User: How can a nanobody grip a surface where small hydrophobic patches lie among charged side chains and exposed backbone? The target is a TusA family sulfurtransferase from the Terrabacteria group.

Target: MVEVDARGLQCPEPVMLTLAAIKEHPDEEIQVLVSSAIPRDNVERMSKKRGKQVTIAEEGSDFRLTLN

Starting nanobody: QVQLVETGGGLVQPGGSLRLSCTASGFTFSSNFMTWYRQAPGKQRELVAVIFSDGGTKNYTDSVRGRFTISRDNTKNMVYLQMNSLKPEDTAVYYCNVGGLSSWGQGTQVTVSS

Structure prediction before any mutation:
């Protein structure tokens, strides 16, 4: 399991970090933490384009995206 | 176990330069992207730079682009951050991190003050 903590980051940083995790760990579950809806939606869209299944959970005001 | 040790911080005047170093152990360094983050008092931790495992693919947050350079030495398990044209807004504790792990070192304090 690979975790990407992108909370507090602005576009495009959450997407860039997530892409790096996907590229270098293509066969592992990846979990991405973001702090608002815009990076949440951008990470989800990019991850699905890369062939990942995405599940989103709320953690307080943050979001956890699980990529498989 | 993953260990990350940041060094090279200090007090510097605006316009000055510092070079941060990160020594990494406990994982396969050459197979992982590395990052620098920073955290200023009262703010959330923010990304500064990322360098991919190939050492040639890099990205930066907009506020440091053109001033900071990330690099790595896979033979020494080291990551560096060259910081030029420093501004008071760069004052923070700087942390390196290995891609996809939640382990953090103690960080190194950078203070830019006239």

Expert: It has to cover the nonpolar atoms while giving buried polar groups new hydrogen-bond partners. All structures and binding effects here are computed, not measured. Numbering is sequential along each chain, not an antibody scheme, and each mutant is compared with the template, the best design so far.

User: What do S53P in CDR2 and N59R do together?

Expert: The starting nanobody has no reliable pose, so the old contacts are unknown. The pair is expected to reduce affinity. The mutant cannot be placed either, leaving the cause open.

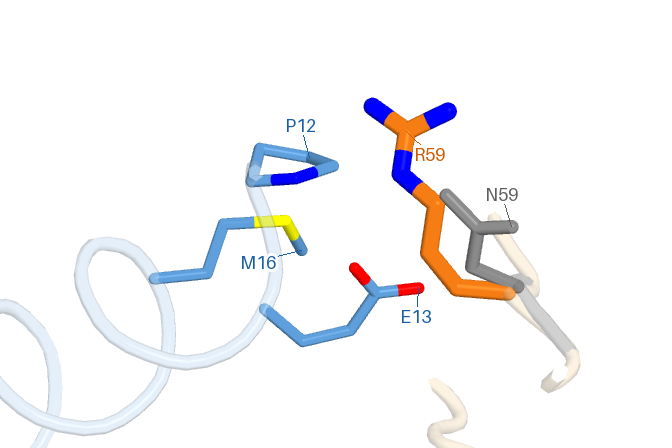
N59R near target P12, E13 and M16, with the old binder laid onto the new pose, the old side chain gray, the new orange and target residues blue. Throughout, dashed lines are the polar contacts of just the one model drawn; a bond that most other predictions lack is treated as absent in the text.

User: And G99I with G100P, in CDR3?

Expert: Neither glycine has known partners. This mutant underperforms in silico, with no dependable pose to explain why.

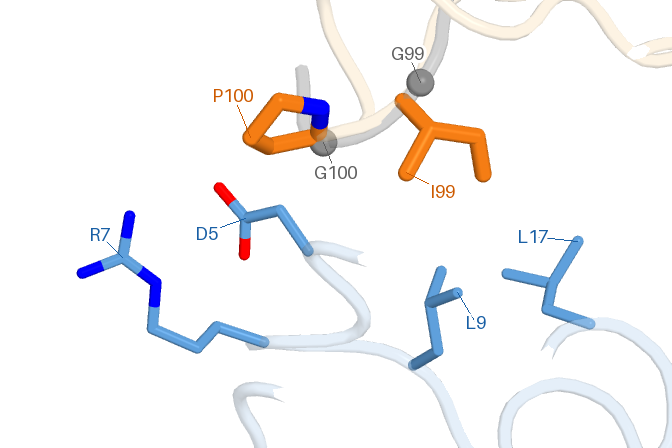
G99I and G100P near target D5, R7, L9 and L17, with the old binder laid onto the new pose.

User: What about G100E alone?

Expert: Again, the glycine's contacts are unknown. The mutant is predicted to bind more weakly, and its placement remains uncertain.

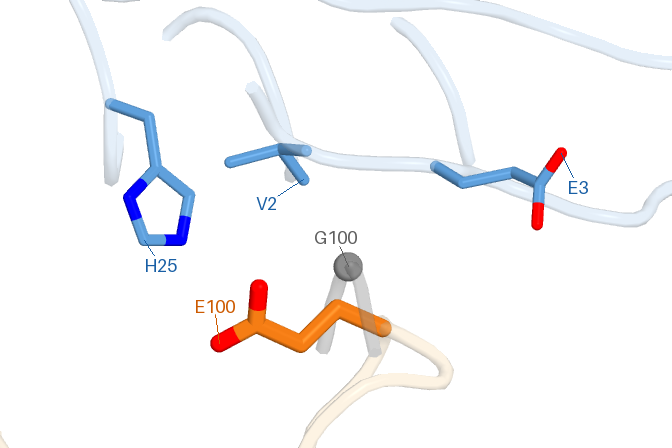
G100E with target V2, E3 and H25.

User: What does F52L do in CDR2?

Expert: F52 has no assignable contacts. The substitution is expected to enhance affinity greatly, and this mutant becomes the template. A credible pose emerges, with L52 against A20, K23 and E24 on a target helix. Leucine probably fits beside the alanine and the carbon stems of the charged residues better than a rigid ring does.

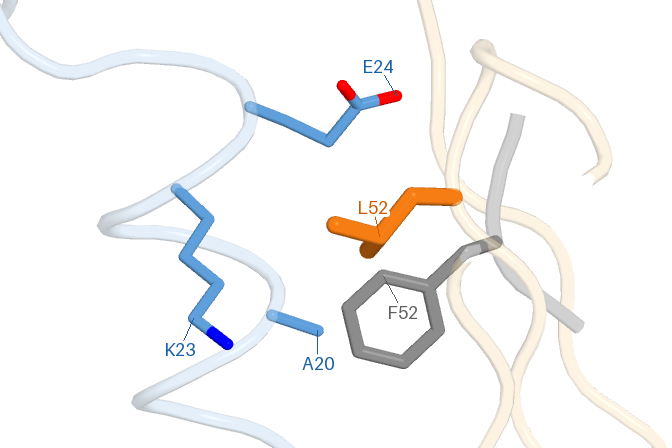
F52L with target A20, K23 and E24.

User: How about S102Y in CDR3?

Expert: S102 rests against target D5. Tyrosine is predicted to be harmful. It meets the same aspartate, so the contacts do not explain the loss.

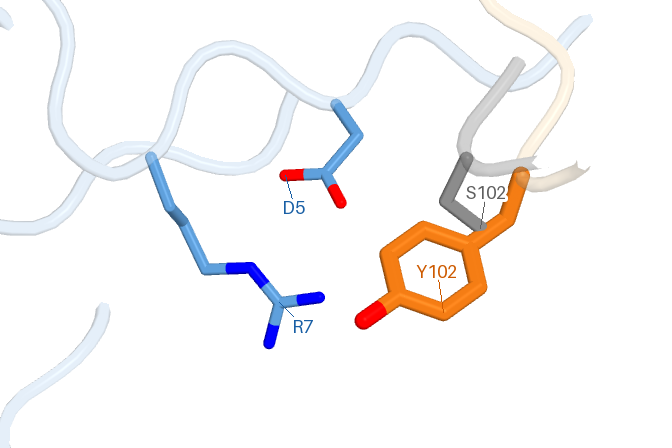
S102Y with target D5 and R7.

User: And F33L in CDR1, together with N59R?

Expert: F33 covers target L17, A20, A21 and E24, and its backbone hydrogen-bonds to E24, while N59 touches target M16. The pair is predicted to diminish binding sharply. The pose becomes uncertain, perhaps because leucine covers less of the helix, although arginine could also be responsible.

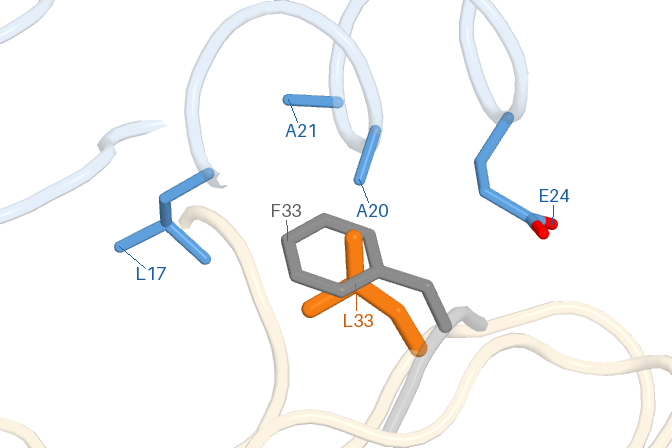
F33L with target L17, A20, A21 and E24.

User: What happens with L52W?

Expert: L52 sits against target A20, K23 and E24. With tryptophan, the nanobody is predicted to bind far more weakly. No reliable pose remains, as with the original phenylalanine, suggesting that aromatic rings are too bulky here.

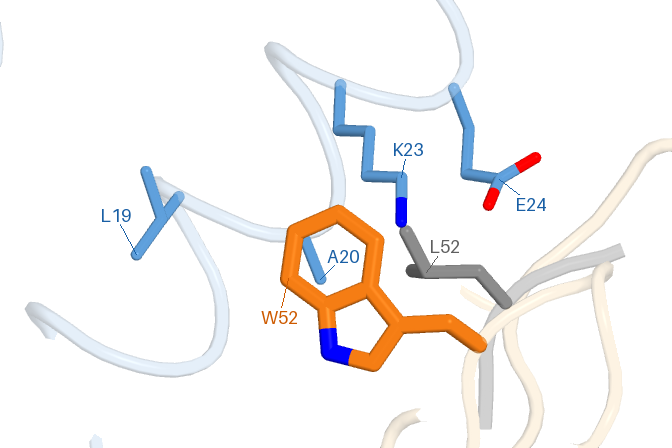
L52W with target L19, A20, K23 and E24.

User: What about F33R with L101P?

Expert: F33 lies across the target helix, whereas L101 only grazes target E3. The mutant underperforms badly in silico. It docks differently: R33 hydrogen-bonds to the backbone of target D5 and R7 and leans on L9, while P101 has no lasting contact. Arginine may suit the hydrophobic patch poorly, but proline could also reshape CDR3.

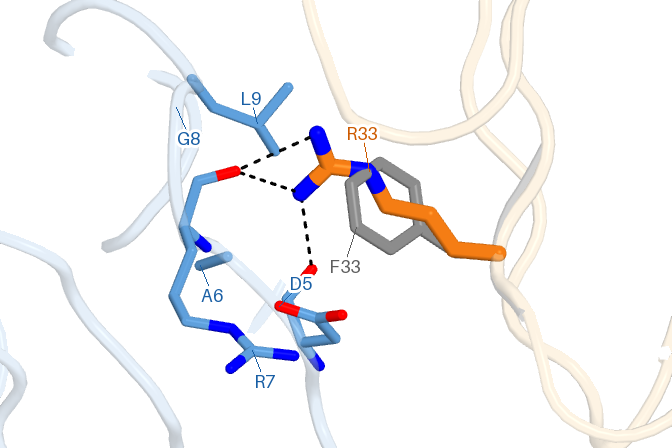
F33R near target D5, R7 and L9, with the old binder laid onto the new pose.

User: And L52F with G100A?

Expert: L52 meets target A20, K23 and E24, and G100 forms a backbone-to-backbone hydrogen bond with target D5. Together the substitutions are expected to reduce affinity greatly. The mutant cannot be placed with confidence. Restoring phenylalanine plausibly undoes the earlier gain, though alanine's share is unknown.

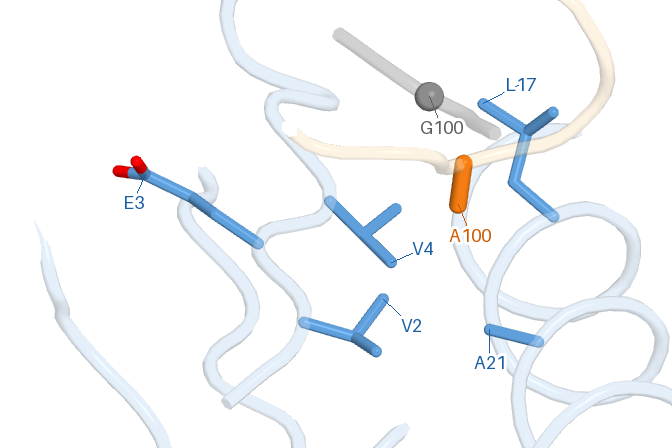
G100A with target V2, E3, V4, L17 and A21.

User: How do L52V and S53H fare?

Expert: Beside L52's helix contacts, S53 hydrogen-bonds to target E24 through both backbone and side chain. This pair is predicted to be very harmful, and no trustworthy pose survives. Valine may be too short, or histidine unable to replace the hydroxyl.

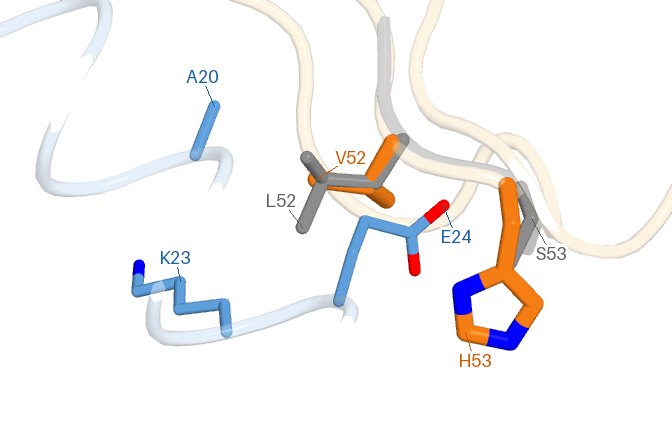
L52V and S53H near target A20, K23 and E24, with the mutant laid onto the earlier design's pose.

User: What does G100R do?

Expert: G100 pairs with the backbone of target D5. Arginine is predicted to diminish binding. It reaches target V2 and E3, but the backbone bond disappears, as does binder F33's contact with target L17. Accommodating a side chain seems to disturb the fit.

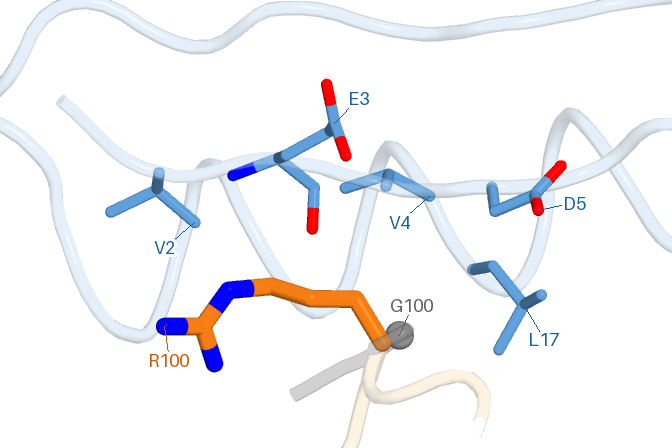
G100R with target V2, E3, D5 and L17.

User: And S53L?

Expert: S53 makes its hydrogen bonds to target E24. The mutant is predicted to bind much more weakly and has no convincing pose. Leucine lacks a hydroxyl, so it probably crowds the carboxylate while depriving it of a partner.

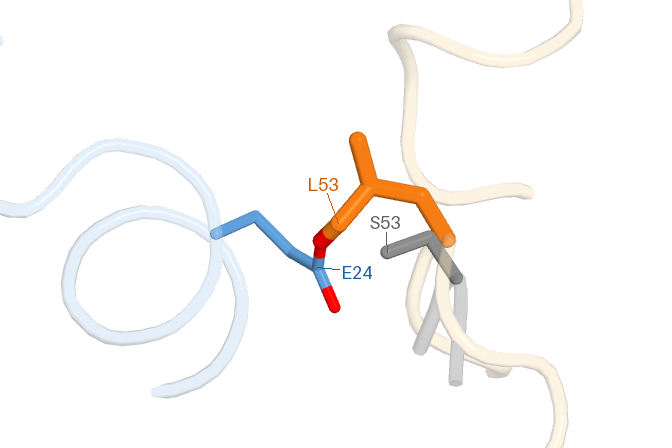
S53L with target E24.

User: What about G56I in CDR2 with L101S?

Expert: G56 has no persistent target contact, and L101 just brushes target E3. The mutant outperforms the template in silico and replaces it. Neither new residue touches the target steadily, so contacts do not explain the gain. Altered loop flexibility or solvation might, but neither substitution can be credited alone.

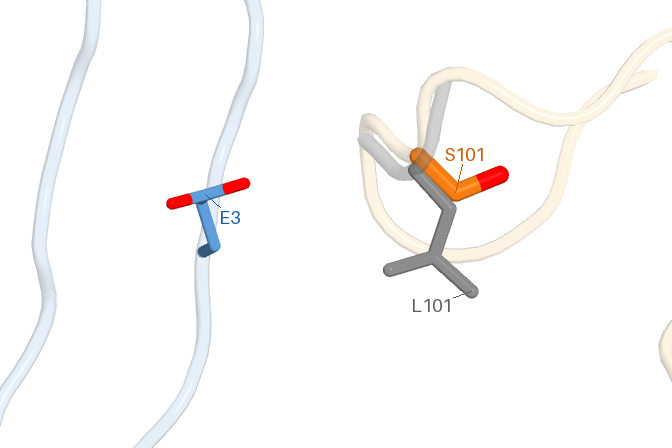
L101S with target E3.

User: How does N59L fare?

Expert: N59 lies against target M16. Leucine is expected to reduce affinity. It still touches M16, so the reason is unclear, but a hydrophobic neighbor evidently does not guarantee that a hydrophobic replacement helps.

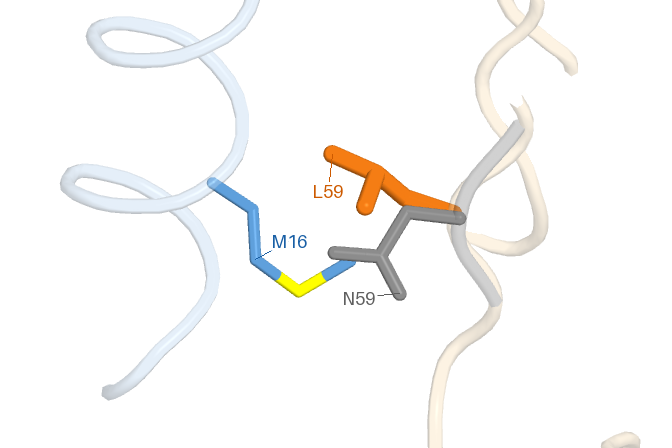
N59L with target M16.

User: What happens with G100M?

Expert: G100 holds the backbone bond to target D5. Methionine is predicted to be strongly harmful. It trades that bond for contact with target E3 and V4, while binder Y37 loses target L9 and binder Q44 loses its hydrogen bond to target Q10. As with arginine, the added bulk probably shifts the wider interface.

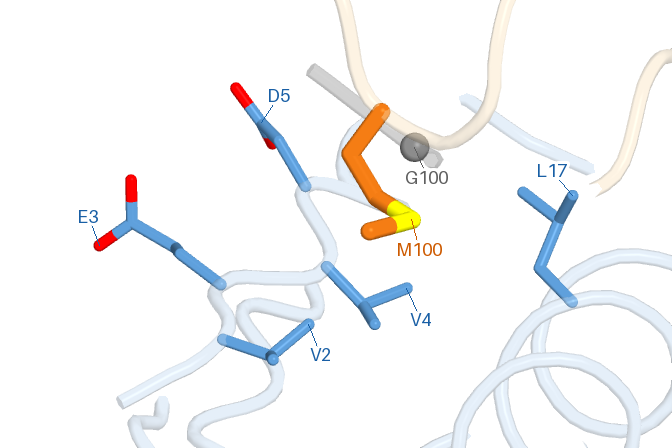
G100M with target E3, V4, D5 and L17.

User: And L52F with G99Y?

Expert: In this template, L52 contacts target A20 and K23, and G99 skims target E3 and V4. The combination is predicted to diminish binding severely, leaving no reliable pose. That fits the other results with an aromatic residue at 52, although tyrosine may contribute.

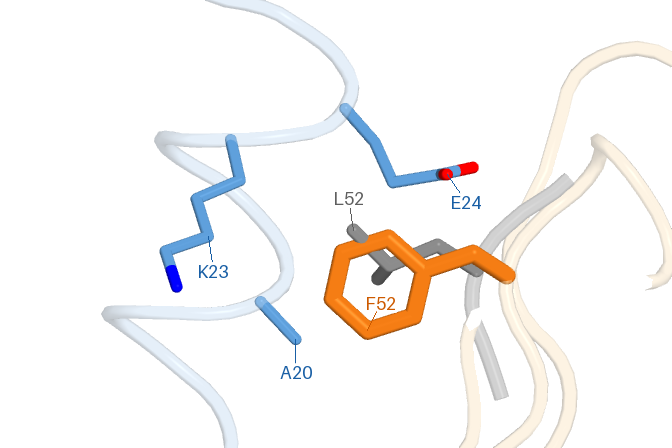
L52F with target A20, K23 and E24.

User: Which design is best overall?

Expert: The one carrying F52L, G56I and L101S. It is predicted to bind far more tightly than the start, with moderate confidence in its modelled interface.

Final nanobody: QVQLVETGGGLVQPGGSLRLSCTASGFTFSSNFMTWYRQAPGKQRELVAVILSDGITKNYTDSVRGRFTISRDNTKNMVYLQMNSLKPEDTAVYYCNVGGSSSWGQGTQVTVSS

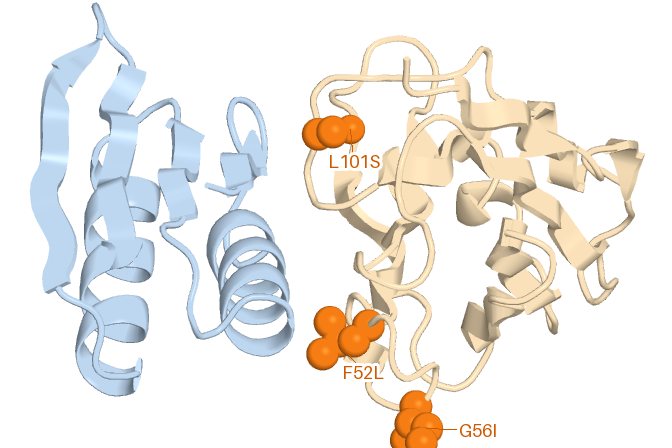
The final complex, with the target pale blue, the binder pale orange and side chains that differ from the start as orange spheres.

User: So what does this target want from a binder?

Expert: The predictions favor closely fitted hydrophobic contact with the target helix spanning L17 to E24: phenylalanine at binder position 33 and leucine at 52. Beside them, they favor serine at 53 to hydrogen-bond with target E24. In CDR3, they favor glycine at 100, whose backbone pairs with target D5. The case for F33 is less direct, since it changes only alongside other residues.

The framework contributes too, with Y37 on target L9, Q44 bonding to Q10, and L47 against E13 and M16, though binder E46 sits near the like-charged target E13. These positions are untested. Elsewhere, the predictions prefer asparagine to leucine at binder position 59 and serine to tyrosine at 102, and they favor I56 with S101 as a pair.

They argue against aromatic rings at 52, bulky replacements for the serine at 53, and side chains at 100 that gain contacts at the expense of the backbone hydrogen bond.